Substitutions in an antibody Fv against a bacterial Rieske protein

The most distinctive residue at this site was a loop histidine, next to a tryptophan, that both antibody chains reached in the starting model. It belonged to the target, a bacterial Rieske (2Fe-2S) protein. Every structure and binding effect here was computed, not measured.

Target: MTEQPEFVALCNVEDVRPGEARHFRPTAGKWRLKPMAVWNENGEFHITNYVCPHSGGPLSEGKIENGVIECPWHAWQFNVSDGTSARGDGHAIAIYECKIEGGEVLVGDVK

Starting Fv: VH: QVQLVQSGAEVKKPGASVKVSCKAFGYTFTKYVIHWVRQAPGQGLEWVGWIEPEFGITNYAQKFQGRVTMTRDTSISTAYMELSRLRSDDTAVYYCARFAPKSLAFDIWGQGTMVTVSS VL: DIQMTQSPSSVSASVGDRVTIACRASESVRNYLNWYQQRPGKAPQLLIYAASNLQSGVPSRFSGSGSGTDFTLTINSLQPEDFATYYCQQIGDTPWTFGGGTKLEIK

Folding the sequences together gives this model.
């Protein structure tokens, strides 16, 4: 029997308004202190890494539309479904398992 | 005034490691990504990688993956680049440069650090 | 990797001349193209960013143009301090790559 993924609270649902993203660092678990971006796309939550792999830009200051994240610096685009570049150029971001429990956004393992 | 000041020249034998420092003055260190670029004697510029200094997140050119480590100490506004298992073709001037988000360019460069690898 | 090709690799010119330097990318980098000047023994300095924008403090005799794959740096009325090596740099995709350089020499 494989071990179930450990989920750790990252923030409260109300900390990220619809259409917004903010960064947080887990205080416990395997990702402790790793900066992550939490996205609220019309009530659907997604968790990614915070630092854009291209130029080091702050992903959570960008935008999300139709499941595509856009970095604010070079407008690089990534699919939240699998983290791959929307342009097919081989770059990717981390997408973390995300679930909502008791008004909290919890982060699991990388997808 | 805004500037980046690097450590002095180094002479190393093949197989050794070198660690170059880059101290930032006159701006908020954690708000700008630091890039490292090298230039072999008489040659052009080659990108080595970058470090995002607030969280210590790095990105290295594939050519250097496994041999380069970029770190920083935010308490003294200093970035570091360490290159291991040195070869003679690692002989170069190593520059740090600040990436400016408004221009998307390297707007401030350190003075360079000559690293010579010879037996 | 996006390869950047500069031409010419060197040029001899006189003070007062107009010089044009070309830079070509192996694939489109849109306007994510910068120009740097490097004087002998010195670090590079930013001249032009986003293909055509003059960095603060850079004389107006420098100008940049182009988009996509073809870019040009123009220096009008060369001055003694302009004799240096010039590099283009793409920042559209990693690894971030530079052109091979154009050395501008006094005739």
């Amino acid at each position: 029997m494989t071990e179930q993924p450990e989920f750790v609270a990252l923030c409260n649902v109300e900390d990220v308004r619809p259409g917004e993203a903010r960064h947080f660092r887990p205080t416990a678990g395997k990702w402790r202190l790793k900066p992550m971006a939490v996205w609220n796309e019309n009530g659907e939550f997604h968790i990614t890494n915070y630092v854009c792999p291209h130029s080091g830009g702050p992903l959570s200051e960008g935008k999300i539309e139709n499941g595509v994240i856009e970095c604010p610096w070079h407008a690089w685009q990534f699919n939240v479904s699998d983290g791959t570049s929307a342009r097919g150029d081989g770059h990717a971001i981390a997408i973390y398992e995300c679930k909502i429990e008791g008004g909290e956004v919890l982060v699991g393992d990388v997808k | 005034q805004v500037q980046l000041v690097q450590s002095g020249a180094e002479v190393k034998k093949p197989g050794a490691s070198v660690k170059v420092s880059c101290k930032a003055f006159g701006y908020t260190f954690t708000k700008y990504v630091i890039h490292w670029v090298r230039q072999a004697p008489g040659q052009g510029l080659e990108w080595v990688g970058w470090i995002e200094p607030e969280f210590g997140i790095t990105n290295y050119a594939q050519k250097f993956q496994g041999r380069v480590t970029m770190t920083r100490d935010t308490s003294i506004s200093t970035a570091y680049m360490e290159l291991s298992r040195l070869r003679s073709d690692d002989t170069a001037v190593y520059y740090c440069a600040r990436f400016a988000p408004k221009s998307l360019a390297f707007d401030i460069w350190g003075q360079g650090t000559m690293v010579t690898v010879s037996s | 990797d996006i390869q950047m090709t500069q031409s010419p690799s060197s040029v001899s010119a006189s003070v007062g001349d107009r010089v044009t330097i070309a830079c070509r990318a192996s694939e489109s980098v849109r306007n994510y193209l910068n120009w740097y000047q490097q004087r002998p023994g010195k670090a590079p300095q930013l001249l032009i960013y986003a293909a055509s924008n003059l960095q603060s403090g850079v004389p107006s005799r420098f100008s940049g143009s182009g988009s996509g794959t073809d870019f040009t740096l123009t220096i009008n009325s060369l001055q003694p301090e302009d004799f240096a090596t010039y590099y283009c740099q793409q920042i559209g995709d990693t690894p971030w790559t530079f052109g091979g350089g154009t050395k501008l020499e006094i005739k």

Numbering is sequential along each chain. Antibody residues carry VH or VL, and unprefixed residues are the target's. Each variant was built on and compared with the parent, meaning the best design so far.

The first variant combined VH I57L in CDR-H2 with VL R30W in CDR-L1. The isoleucine had rested against V51, and the arginine had sat near the like-charged R87. What the pair did to predicted binding was reduce it sharply. No reliable pose emerged, so neither substitution could be singled out.

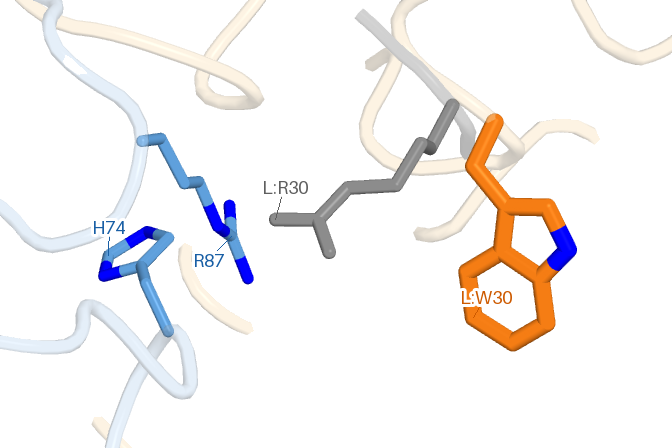
VL R30W is overlaid on the parent's pose near H74 and R87, with the old side chain gray, the new one orange and target residues blue. Throughout, dashed lines are the polar contacts of just the one model drawn; only those that persist from model to model count as bonds in the text.

VH N59M replaced a CDR-H2 asparagine that hydrogen-bonded to the backbone of P53. This variant showed poorer predicted binding. Methionine still lay against the proline, but that nonpolar contact apparently did not repay the lost hydrogen bond.

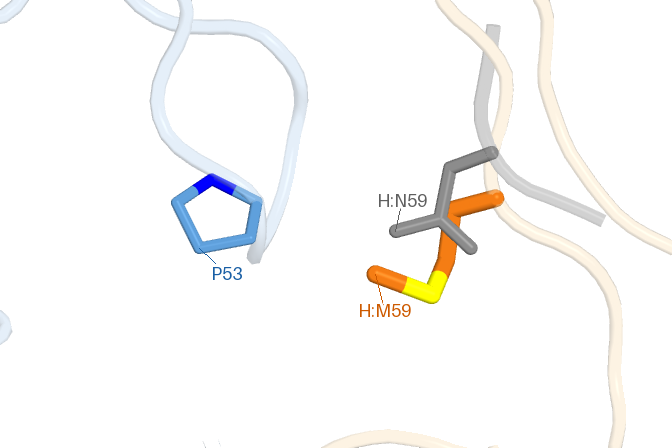
VH N59M is shown beside P53.

VH W50S came with VL R30I, again replacing the arginine near R87. The CDR-H2 tryptophan had covered V51, P53, H54, S55 and G56 and hydrogen-bonded to the H54 backbone. With these substitutions, the modelled Fv held the target far less firmly, and its placement became uncertain. Serine could hardly cover the same surface, though the VL change may also have contributed.

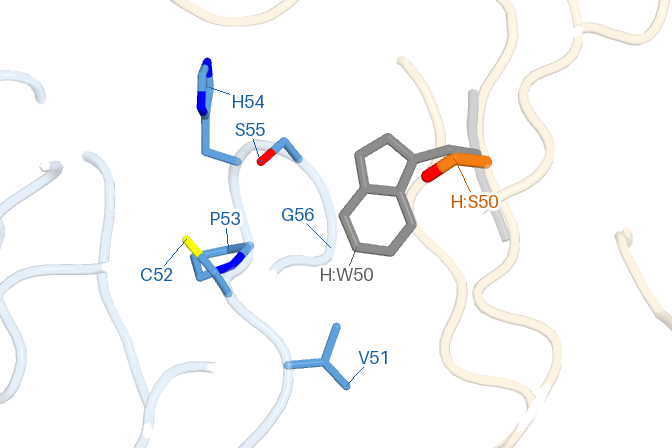
VH W50S is overlaid on the parent's pose along the loop from V51 to G56.

VH W50Q changed that loop-covering tryptophan alone. All told, the variant was predicted to bind much more weakly. It had no dependable pose, suggesting that a hydrogen-bond donor without the broad ring was insufficient.

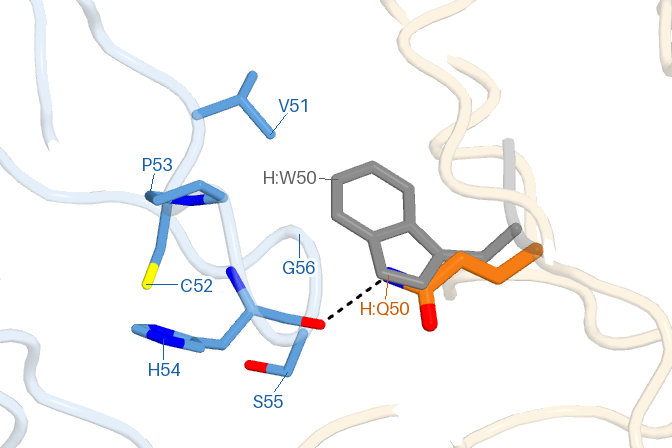
VH W50Q is shown with target residues V51 through G56.

VH F55E was paired with VL Y32N. The CDR-H2 phenylalanine had leaned on R25, P35 and Y50, while the CDR-L1 tyrosine had touched H74 and hydrogen-bonded to its backbone. From what the model said, the pair likely diminished binding severely. The complex could not be modelled reliably; losing either aromatic surface might have been responsible.

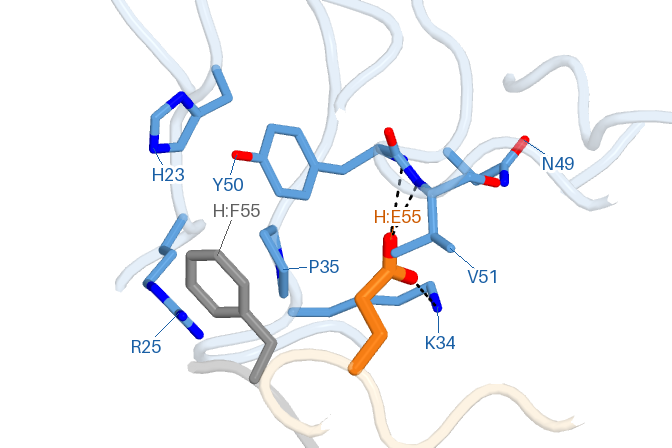
VH F55E is shown among target residues including H23, R25, P35 and Y50.

VH W50F put a smaller aromatic in place of the tryptophan lying across the H54 loop. In terms of predicted binding, it was a long step backward from the parent. Again no trustworthy pose appeared. Phenylalanine lacks both the breadth and the NH of an indole, and alongside the glutamine result this suggested that the loop favored the whole tryptophan.

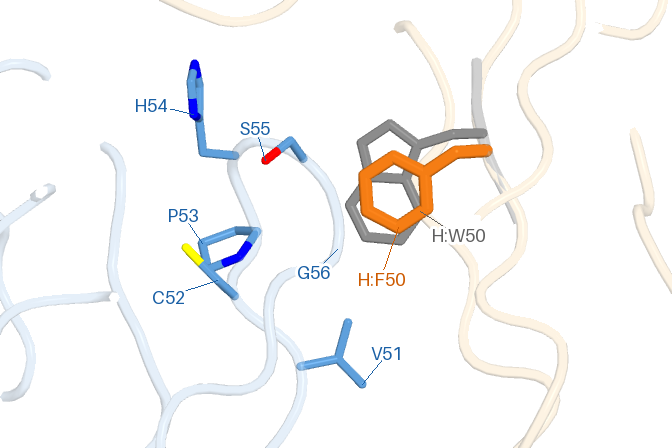
VH W50F is shown against the stretch from V51 to G56.

VL D93S removed a CDR-L3 aspartate that contacted W76 and H91, hydrogen-bonded to H91 and lay near the like-charged D89. Its computed effect was to reduce binding. Serine only grazed H54, although VL R30 gained a hydrogen bond to the H74 backbone and VL T94 bonded to H91. The lost packing probably outweighed those bonds and any relief of repulsion.

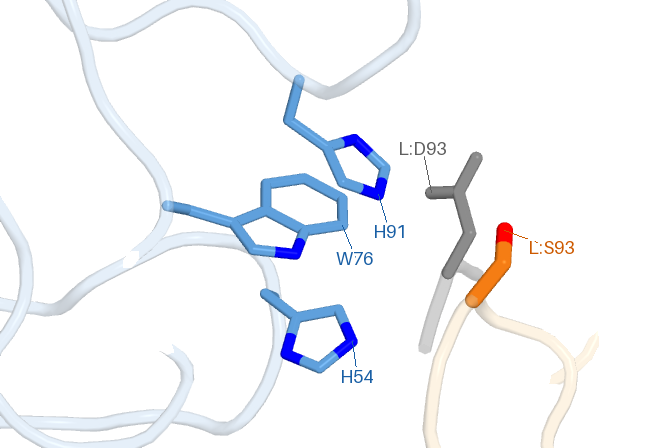
VL D93S is shown with H54, W76 and H91.

VH F55I exchanged the ring against R25, P35 and Y50 for a branched aliphatic side chain. The variant showed much poorer predicted binding and no convincing pose. Hydrophobicity alone seemed insufficient, perhaps because arginine, proline and tyrosine all pack well against a flat ring, which glutamate also lacked.

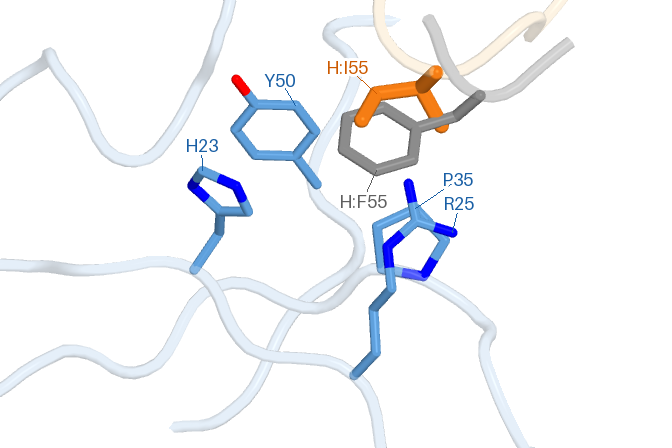
VH F55I is shown with H23, R25, P35 and Y50.

VH L104W accompanied VL G92L. The CDR-H3 leucine had nestled against W73 and H74, and the CDR-L3 glycine's backbone had hydrogen-bonded to H54 and W76. With both substitutions, the Fv was predicted to hold the target less firmly. Added bulk at either position could have crowded the interface, but the pose was too uncertain to tell.

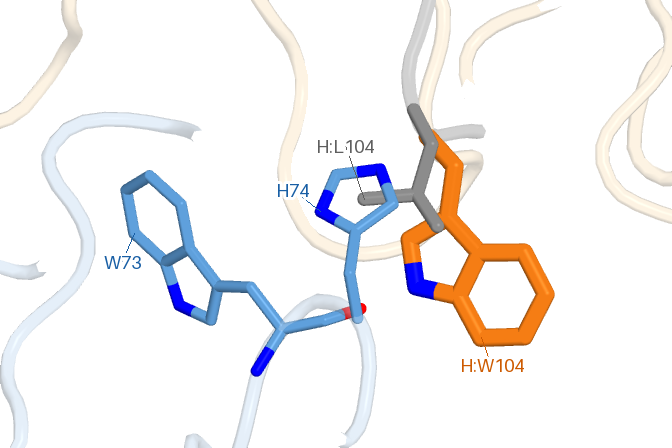
VH L104W is shown beside W73 and H74.

VH N59M returned, now with VL I91T in CDR-L3. The asparagine had bonded to the P53 backbone, while the isoleucine had touched H74 and bonded to it through its own backbone. All told, this variant bound more strongly in the model and became the parent. Methionine again lay on P53. Threonine kept the isoleucine's contacts, adding a side-chain hydrogen bond to H74 and a backbone one to H54. Since VH N59M alone had hurt, the gain pointed to VL I91T, plausibly because its small hydroxyl suited the histidine ring.

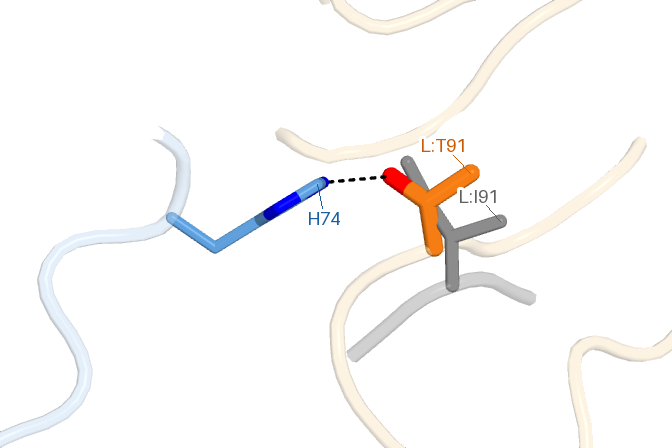
VL I91T is shown next to H74.

On that parent, VH L104M changed the leucine against W73 and H74. From what the model said, it likely diminished binding greatly. Methionine touched the same residues, but VH W50 lost contact with P53, VL T91 stopped packing against H74, and VL G92 lost its bond to W76. Leucine's branched shape may have helped seat the surrounding interface.

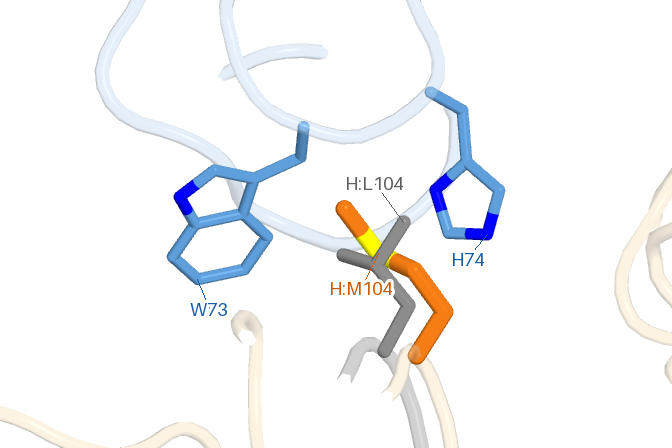
VH L104M is shown with W73 and H74.

VL T91D replaced the threonine that packed against H74 and hydrogen-bonded to it and to H54. For predicted binding, this was a large step back. Aspartate made the same contacts, so these did not explain the drop. One possibility was the cost of burying a charge where isoleucine and threonine had been neutral.

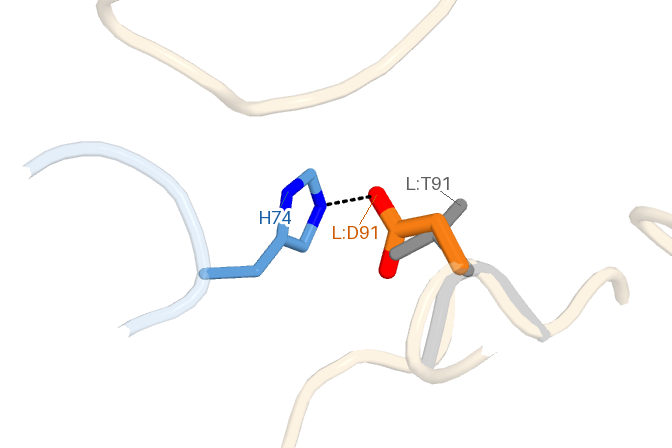
VL T91D is shown beside H74.

VL W96Y altered the CDR-L3 tryptophan lying against H54, S55 and H74. What it did to computed binding was reduce it heavily. Tyrosine hydrogen-bonded to S55 but gave up the packing, which was probably worth more than the new bond.

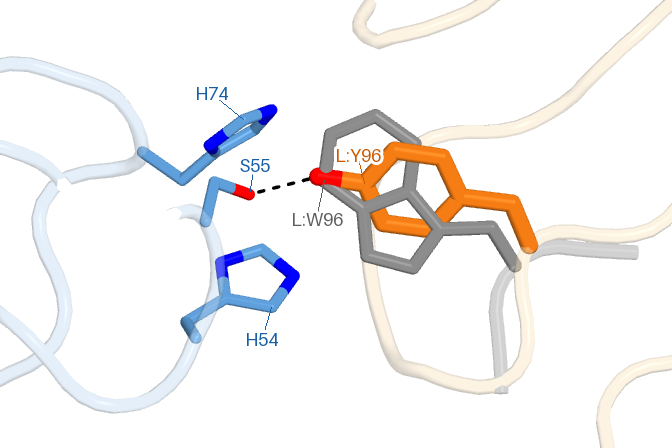
VL W96Y is shown with H54, S55 and H74.

VH E52L replaced a CDR-H2 glutamate resting on V51. The variant showed better predicted binding and was carried forward as the parent. Leucine kept the V51 contact, VH F55 reached H23, and VL W96 gained a hydrogen bond to H54, while VH V33 lost touch with G56. A nonpolar partner likely suited the valine better than a carboxylate, which is costly to strip of water.

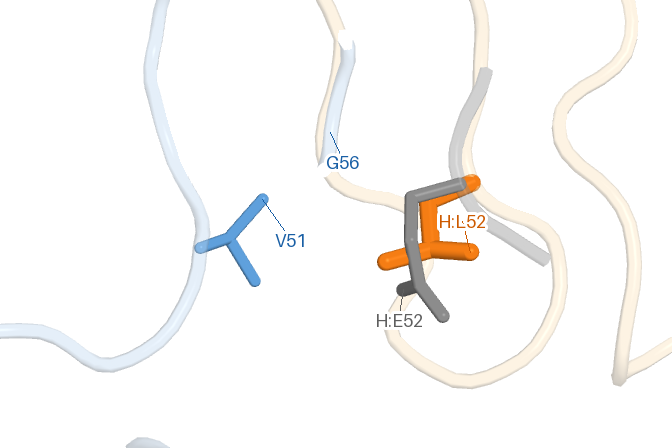
VH E52L is shown near V51 and G56.

VH L104Q swapped the leucine on W73 and H74 for a polar amide. With it, the modelled Fv held the target much less firmly. Glutamine kept those contacts and even hydrogen-bonded to H74, but VL W96 no longer packed against that histidine. As with methionine, replacing leucine appeared to unsettle its neighbors.

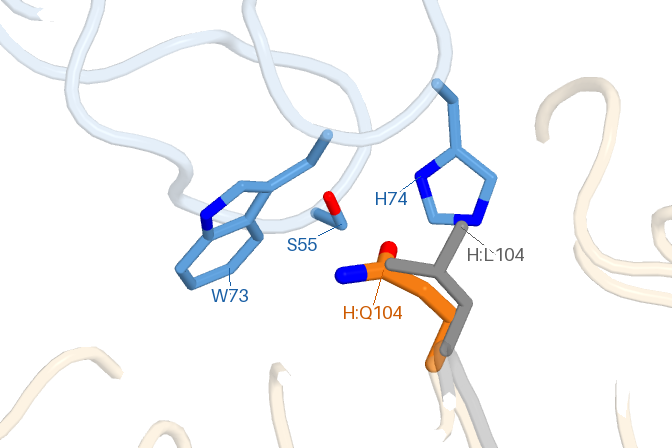
VH L104Q is shown with S55, W73 and H74.

VH F99G removed a CDR-H3 ring that also pressed on W73 and H74. Overall, the variant was predicted to bind far more weakly. Glycine made no lasting contact. VH K102 reached W73 and VH L104 reached S55, but VH W50 left P53, and VL T91 and VL W96 lost their packing against H74. The interface seemed to shift around the gap, perhaps helped by glycine's flexibility.

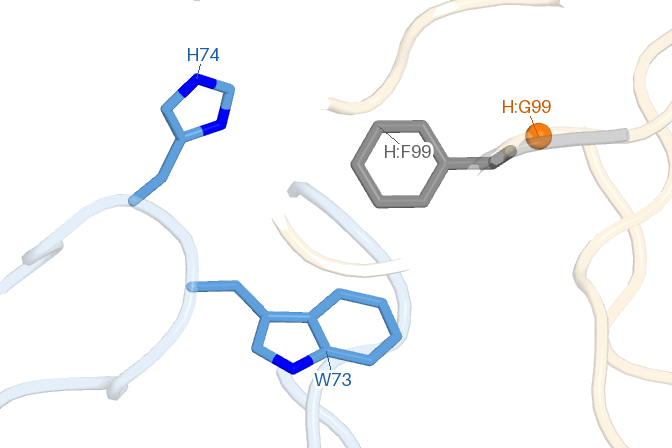
VH F99G is shown beside W73 and H74.

VH V33L was combined with VH W50R. The CDR-H1 valine had touched W73, and the tryptophan had spanned the H54 loop. By the model's account, the pair likely diminished binding greatly, and no reliable pose remained. That fitted the other VH W50 replacements, although the larger VH L33 could have contributed.

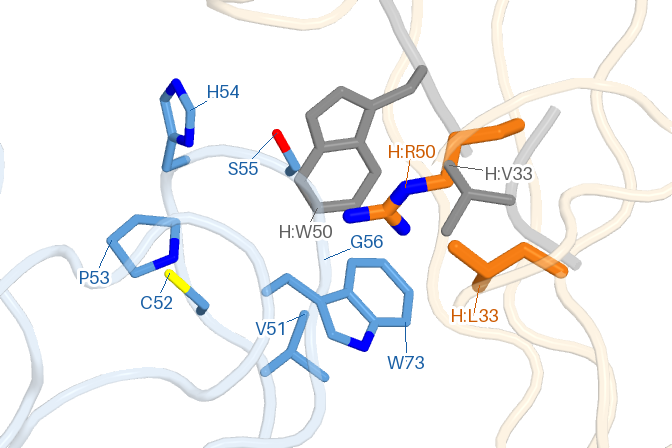
VH W50R and VH V33L are shown with V51 through G56 and W73.

The best design overall carried VH E52L, VH N59M and VL I91T. It was predicted to bind far better than the starting Fv, with a confidently modelled interface.

Final Fv: VH: QVQLVQSGAEVKKPGASVKVSCKAFGYTFTKYVIHWVRQAPGQGLEWVGWILPEFGITMYAQKFQGRVTMTRDTSISTAYMELSRLRSDDTAVYYCARFAPKSLAFDIWGQGTMVTVSS VL: DIQMTQSPSSVSASVGDRVTIACRASESVRNYLNWYQQRPGKAPQLLIYAASNLQSGVPSRFSGSGSGTDFTLTINSLQPEDFATYYCQQTGDTPWTFGGGTKLEIK

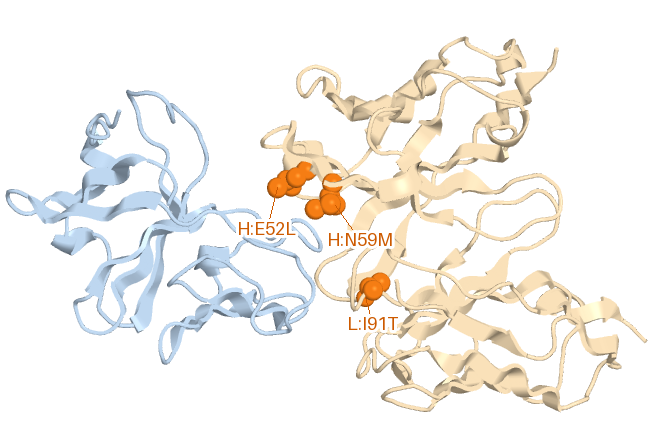
The whole final complex is shown with the target pale blue, the Fv pale orange and the side chains that differ from the start as orange spheres.

Taken together, the predictions favored broad aromatic side chains as the foundation: VH W50 across the H54 loop, VH F55 against H23, R25, P35 and Y50, VH F99 on W73 and H74, and VL W96 against H54, S55 and H74. Around them, they favored leucine at VH 52 facing V51, leucine at VH 104 beside W73 and H74, and a small, neutral hydrogen-bonding residue, threonine, at VL 91. Aspartate was preferred to serine at VL 93 despite the nearby D89. Methionine at VH 59 was carried along without showing any benefit of its own.

The predictions argued against shrinking those aromatics, putting a negative charge at VL 91 or reshaping VH L104. A new hydrogen bond accompanied a predicted gain only where the packing around H54 and H74 survived.